# Editing a minibinder against ribose 5-phosphate isomerase B

An aspartate, the only one in the site, sits on a helix of ribose 5-phosphate isomerase B from Clostridia, with small alanines and charged glutamates in the turns that follow. An 82-residue minibinder was edited against this surface. All structures and outcomes here were computed by a structure prediction model, and none was measured.

Target: MKIGFGNDHAARGEIRAELMEHLKSRGHEVVDFGYAGEGAADYPVYARKVAHAVLSGEVECGILVCGTGIGMSIAANKVHGIRCAVCPDAYSAEKAREHNNANMIAIGARVVGPESLKVIMDSYLGATYNPKYDHRIAQIAEIEQAGE

Starting binder: GFLKKLYKKLDPEGKKEVAKALLDYAKKSGMNLEKSLNDPNNRRIIKKFAVIIAEKKGLDGKDAEKDFDKVAEIALEEWKKQ

Co-folded model of the target and the binder:
Amino acid sequence: MKIGFGNDHAARGEIRAELMEHLKSRGHEVVDFGYAGEGAADYPVYARKVAHAVLSGEVECGILVCGTGIGMSIAANKVHGIRCAVCPDAYSAEKAREHNNANMIAIGARVVGPESLKVIMDSYLGATYNPKYDHRIAQIAEIEQAGE
Amino acid sequence: GFLKKLYKKLDPEGKKEVAKALLDYAKKSGMNLEKSLNDPNNRRIIKKFAVIIAEKKGLDGKDAEKDFDKVAEIALEEWKKQ
């Protein structure tokens, strides 16, 4: 898959490189939206970049990595059309796709170790959406459309 | 409910209204409408969304489902003009 990857300072350096290398080793194409710099990062900036890349079709899905995944998920979910799930484990990651058709996930580099992060990403990417939930996904879109 | 809800038939103007709502949603989100409508899962979900929109406007949802290909074509033609 073509994947948008975004992170904050909690996942900079070796951890972001290791996660992106893992995705590439699984045959995915990775588009890196940052943060690759030093110091603190404004995580909503990077969550938005990946979110817009998902919606424009530049990437097929997005993976966000920060301390807990929570902040970047909150920011991403402010972008209409995004369904970003915080995934603390492989079961949540699988269900995020299967039940909720999440087009982005957010994971916490301070919550689990690098091997668990790889398993979580693989579980999300390997999962298949179940169409029996279509009506619920459409209702989420209707919430966003409110105020038309 | 106890009483069957009454909906208007989805005429050509109603199709344009539903298509406009789809277009407006795509504009607000920054969604690539063409790519989304070409993806089987996204297309099917957008169809369900169009049914919800139609019913909120008092239009027959079964008509919106049946005629979705035409509604999507109207929205996509307008989207391509941008």

In the starting model, the binder's third helix lay along the target from Tyr129 to Gln145. Its first helix reached the target's His80 and Glu144, and the loop after it met Leu55 and Ser56. Each design edited the running best, initially this starting binder.

1. Lys28→Met/Arg44→Tyr/Ile52→Asn ranked far lower, with no reliable placement. In the third helix, Arg44 had formed a salt bridge with the target's Asp134, and Ile52 had rested against Ala138, Gln139 and Glu142. Losing either the charge or the hydrophobic cover could have mattered. First-helix Lys28 had only grazed the target.

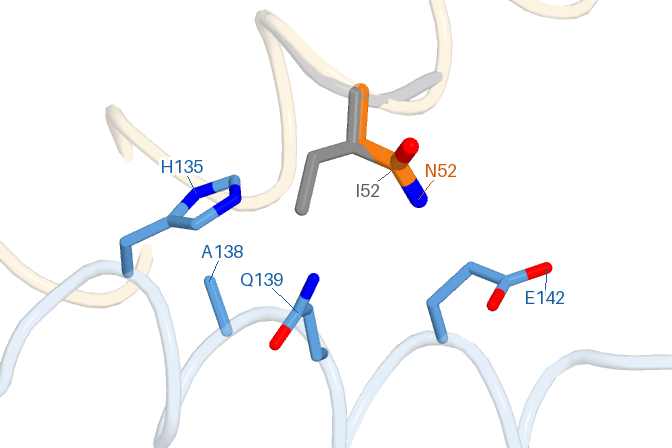
Ile52→Asn laid onto the earlier pose near Ala138, Gln139 and Glu142, with the old side chain gray, the new one orange and target residues blue. The close-ups each come from a single predicted structure, whose polar contacts are dashed; only those that persist from model to model count as bonds in the text.

2. With Asn32→Tyr/Asn41→Phe/Ile52→Leu, the modelled interface deteriorated sharply, leaving the binder's position uncertain. Loop residue Asn32 had hydrogen-bonded to the target's backbone at Leu55 and Ser56, while third-helix Asn41 had brushed Tyr129. The bulky rings may have fitted poorly, but no edit could be singled out.

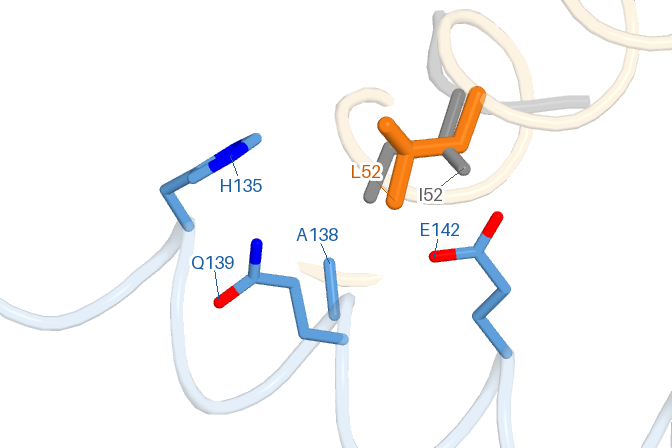
Ile52→Leu near the target's Ala138, Gln139 and Glu142.

3. Ile52→Asp alone came out far behind in the prediction and yielded no trustworthy pose. It replaced a hydrophobic side chain with a short acid beside the target's Glu142, so lost packing and charge repulsion were both plausible causes.

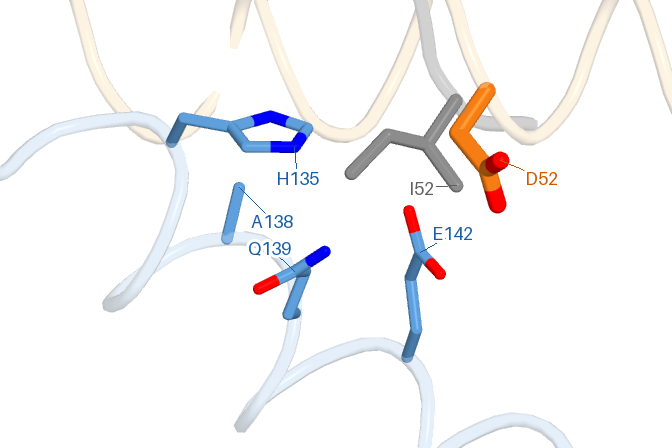
Ile52→Asp beside the target's Ala138 and Glu142.

4. Met31→His ranked much lower, and the model could not settle on a placement. This loop methionine had scarcely reached the target's Leu55, so its contacts did not explain the drop. It may have helped shape the binder's loop.

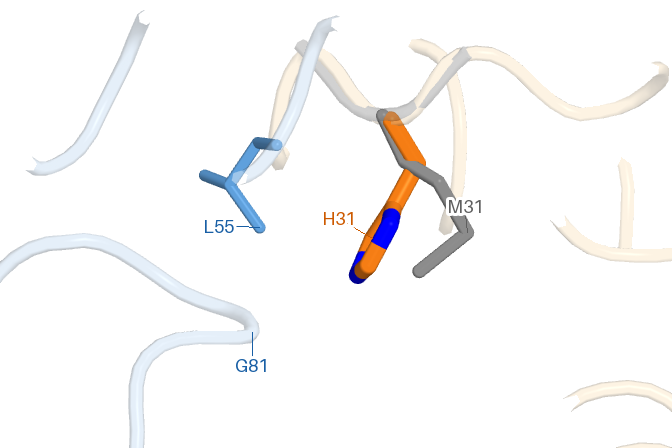
Met31→His near the target's Leu55 and Gly81.

5. Met31→Val/Phe49→Val/Ile52→Arg came out behind in the prediction. Val31 still grazed the target's Leu55. Third-helix Phe49 had covered the target's Ala141, Glu142 and Gln145, whereas the smaller valine met Ala138. Arg52 made a salt bridge with Glu142 but gave up Ala138 and Gln139, and binder Ile45 lost the target's Tyr129. The new charge pair apparently could not offset the other changes.

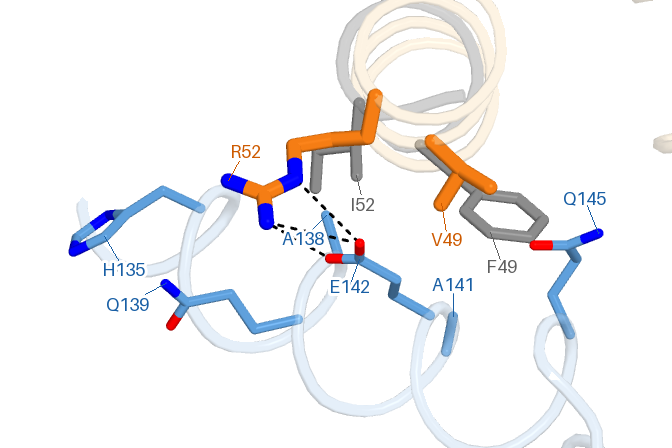
Ile52→Arg and Phe49→Val along the target's Ala138, Ala141, Glu142 and Gln145.

6. The modelled interface deteriorated badly with Asn32→Lys/Arg44→Thr/Lys57→Asn, and no dependable pose emerged. The edits altered the loop residue bonded to the target's backbone and removed the positive partner of its Asp134. Lys57, in the third helix, had made no lasting contact.

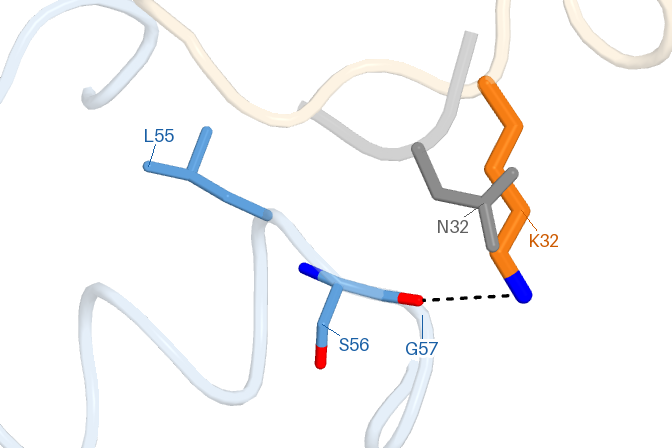
Asn32→Lys beside the target's Leu55, Ser56 and Gly57.

7. Met31→Asn/Lys35→Ile/Ile52→Leu ranked far lower, with the docking unresolved. Second-helix Lys35 had donated a hydrogen bond to the backbone of the target's Gly57, which an isoleucine side chain cannot do. A polar residue at 31 may also have unsettled the loop.

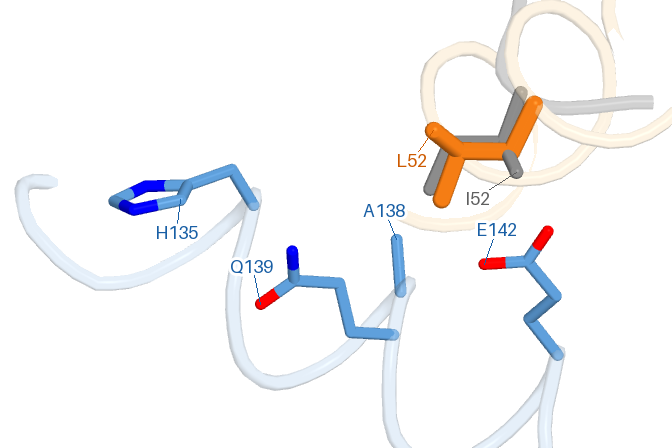
Ile52→Leu facing the target's His135, Ala138, Gln139 and Glu142.

8. Lys48→Met ranked about level and was not kept. The third-helix lysine had leaned on the target's Asp134 without a salt bridge, and methionine lightly touched Asp134 and Ala138. The positive charge here seemed dispensable.

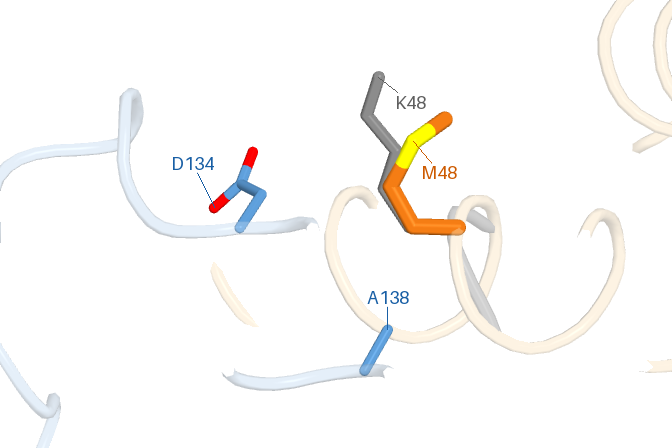
Lys48→Met near the target's Asp134 and Ala138.

9. With Ala21→Met/Asn32→Asp/Lys48→Arg, the modelled interface deteriorated. Asp32 kept the backbone-to-backbone bond with the target's Leu55 but lost the hydrogen bond to Ser56, perhaps because aspartate lacks asparagine's side-chain donor. Binder Lys35 also let go of Gly57. First-helix Met21 only skimmed the target's Gln145, as did Arg48 at Asp134 and Ala138.

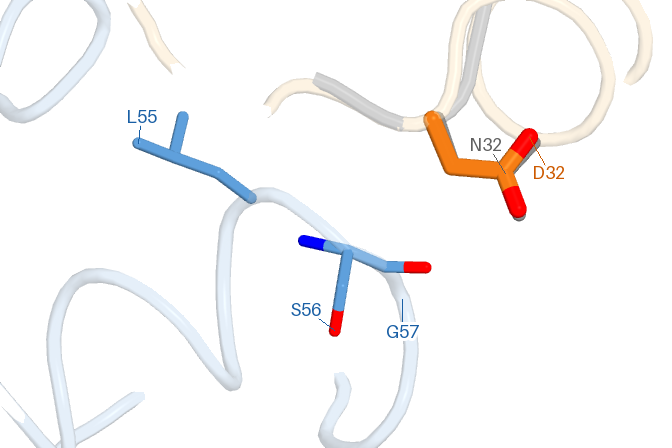
Asn32→Asp against the target's Leu55, Ser56 and Gly57.

10. Met31→Asn/Ile45→Val/Lys56→Met fell far behind in the prediction, without a convincing placement. In the third helix, Ile45 had nestled among the target's Tyr129, Asp134, Ile137 and Ala138, and Lys56 had paired with Glu142. A shorter hydrophobe, a lost charge or the loop edit could each have contributed.

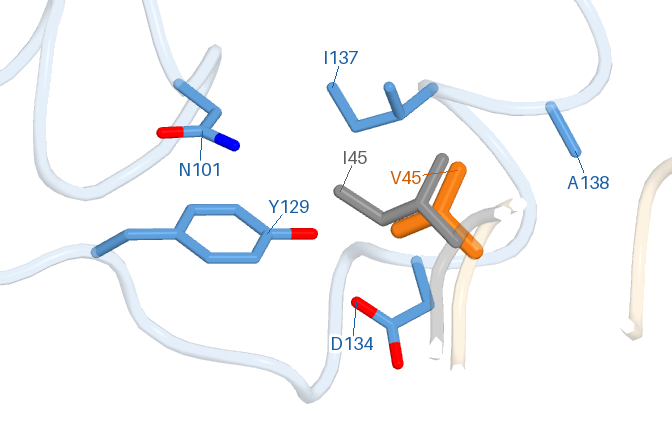
Ile45→Val among the target's Tyr129, Asp134, Ile137 and Ala138.

11. Phe49→Tyr ranked lower. The ring still lay against the target's Ala141, Glu142 and Gln145, so the contacts offered no explanation. Possibly the added hydroxyl was costly to bury.

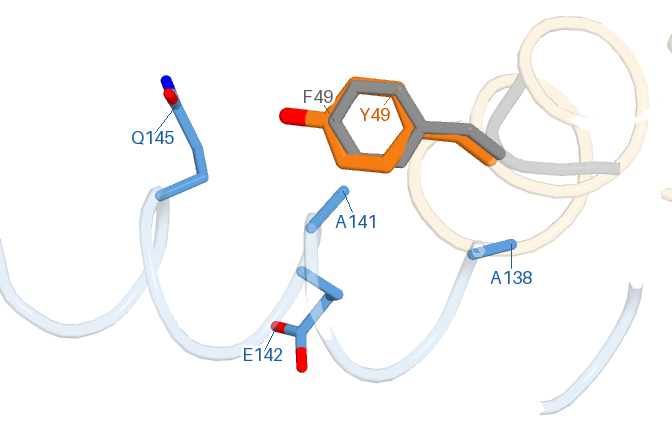
Phe49→Tyr over the target's Ala141, Glu142 and Gln145.

12. Arg44→Thr on its own made the modelled interface deteriorate steeply. Threonine hydrogen-bonded to the target's Asp134, but the salt bridge and the packing against Pro131 were gone. The position seemed to need arginine's reach, its charge, or both.

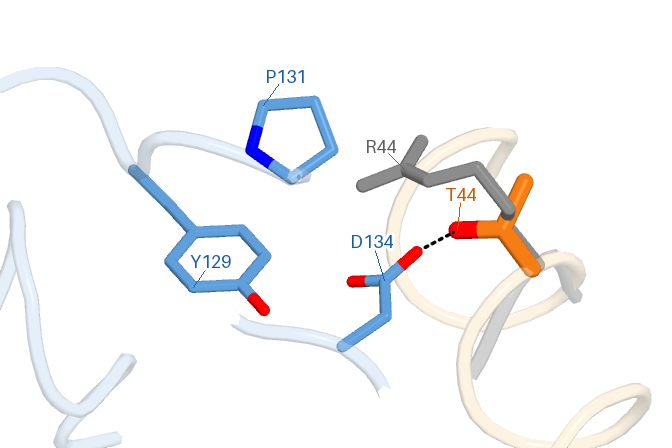
Arg44→Thr near the target's Pro131 and Asp134.

13. Glu17→Val/Ile46→Ala/Ile52→Leu ranked higher and became the running best. Leu52 kept isoleucine's contacts with the target's Ala138, Gln139 and Glu142, while positions 17 and 46, in the first and third helices, had no steady contact before or after. Binder Ala21 gained a backbone hydrogen bond to the target's Gln145, and binder Tyr25 settled against Glu144 but lost its bond to Gly81. Binder Lys56 stopped packing against Glu142. No single edit could take the credit, though leucine was evidently tolerable, which pointed to its companions in designs 2 and 7.

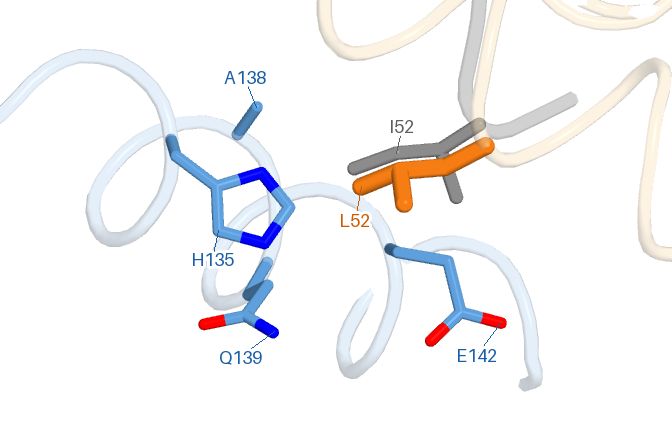
Ile52→Leu against the target's Ala138, Gln139 and Glu142.

14. Leu23→Arg/Met31→Val/Phe49→Ile came out well behind in the prediction, with no credible pose. First-helix Leu23 had made no steady target contact, so a charge there may have disturbed the binder's fold. The edits also shortened the loop methionine and removed the ring covering the target's Ala141.

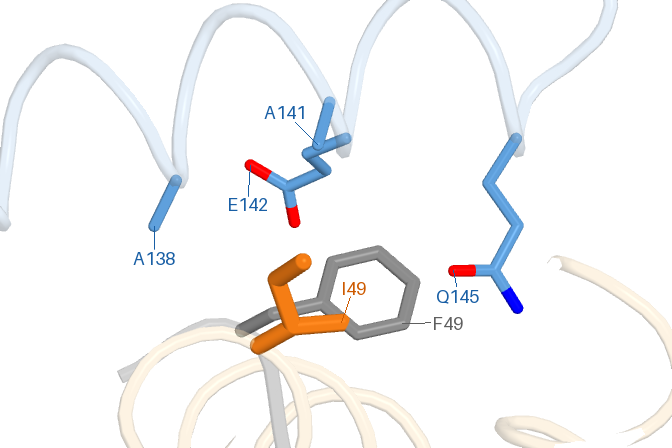
Phe49→Ile near the target's Ala141, Glu142 and Gln145.

15. Tyr25→Gln/Ile45→Tyr/Lys48→Arg ranked far lower and could not be placed reliably. First-helix Tyr25 had lain across the target's Ala141, Glu144 and Gln145, hydrogen-bonding to Glu144. Glutamine gave up that broad ring, while tyrosine at 45 may have crowded the space by the target's Ile137.

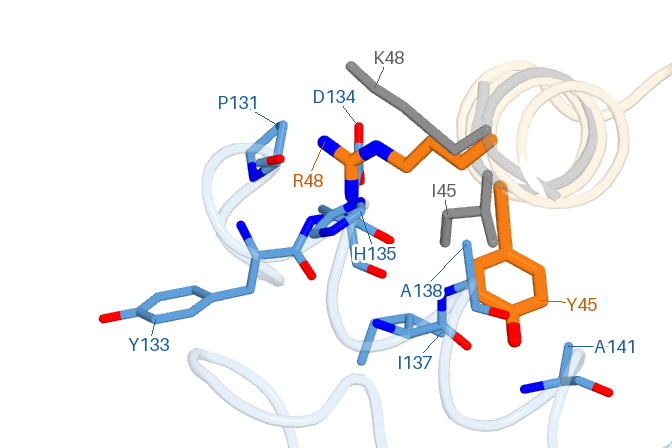
Ile45→Tyr and Lys48→Arg laid onto the earlier pose near the target's Asp134, Ile137 and Ala138.

16. With Asn41→Gln, the modelled interface deteriorated. Both amides rested on the target's Tyr129, but binder Ala21 lost its bond to Gln145, Asn32 its packing with Ser56, and Arg44 its contact with Pro131. The extra methylene may have nudged the whole binder.

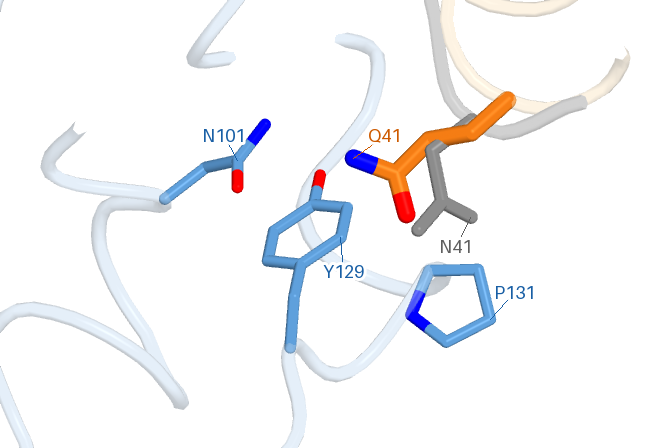
Asn41→Gln by the target's Asn101, Tyr129 and Pro131.

17. Phe49→Leu came out ahead in the prediction and was carried forward. Leucine kept the target's Ala141 and Glu142 but left Gln145, which binder Ile53 now met. Binder Ala21 lost its bond to Gln145. A more compact hydrophobe may have let the helices sit together more comfortably.

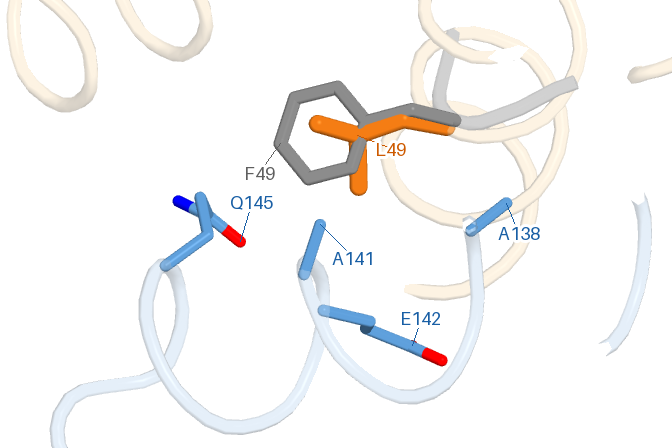
Phe49→Leu alongside the target's Ala141, Glu142 and Gln145.

18. Asn42→Leu ranked much lower. This third-helix asparagine had made no steady target contact. Leucine just reached the target's Asn101, and binder Lys35 regained its bond to Gly57, so the contacts did not account for the fall.

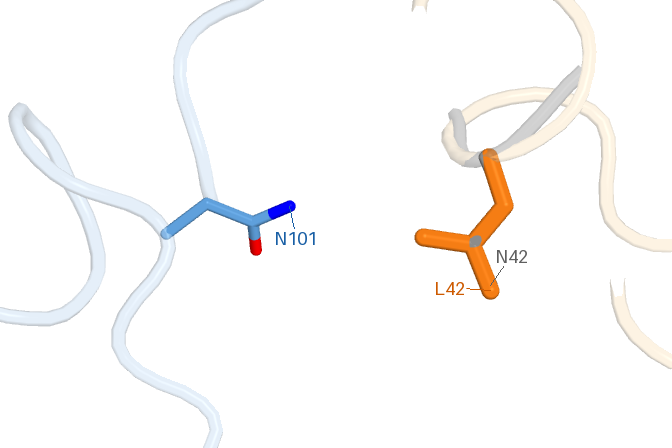
Asn42→Leu near the target's Asn101.

Design 17 was the overall best, carrying Glu17→Val/Ile46→Ala/Phe49→Leu/Ile52→Leu. It ranked far higher than the start, with a confidently predicted interface.

Final binder: GFLKKLYKKLDPEGKKVVAKALLDYAKKSGMNLEKSLNDPNNRRIAKKLAVLIAEKKGLDGKDAEKDFDKVAEIALEEWKKQ

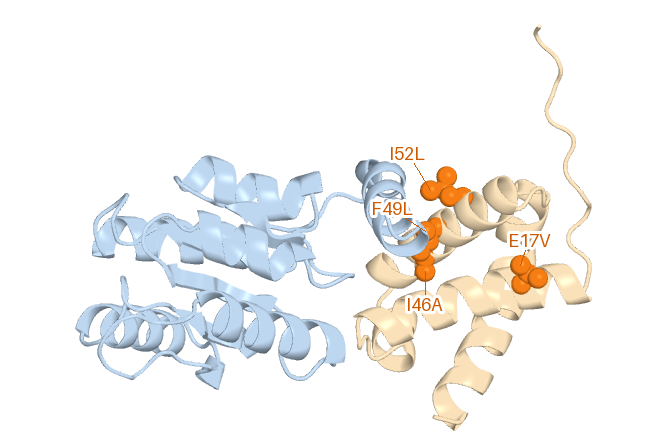
The final complex, with the target pale blue, the binder pale orange and side chains that differ from the start as orange spheres.

For this target, the predictions favored a helix that combines a long positive side chain with medium-sized hydrophobes. Binder Arg44 paired with the target's Asp134, Ile45 sat between Tyr129 and Ala138, and Leu49 and Leu52 covered the stretch from Ala138 to Glu142. Leucine at 49 was preferred to an aromatic ring, while position 48 tolerated methionine.

Around that helix, the favored design kept binder Tyr25 bonded to the target's Glu144, Asn32 against Leu55 and Ser56, and the short amide Asn41 on Tyr129. Tyr25, Asn32 and Ile45 were never edited alone, so their requirements are less certain. The predictions argued against an acid at 52, threonine at 44, tyrosine at 49 and glutamine at 41. They also favored keeping Met31 and Asn42, although neither made much contact with the target.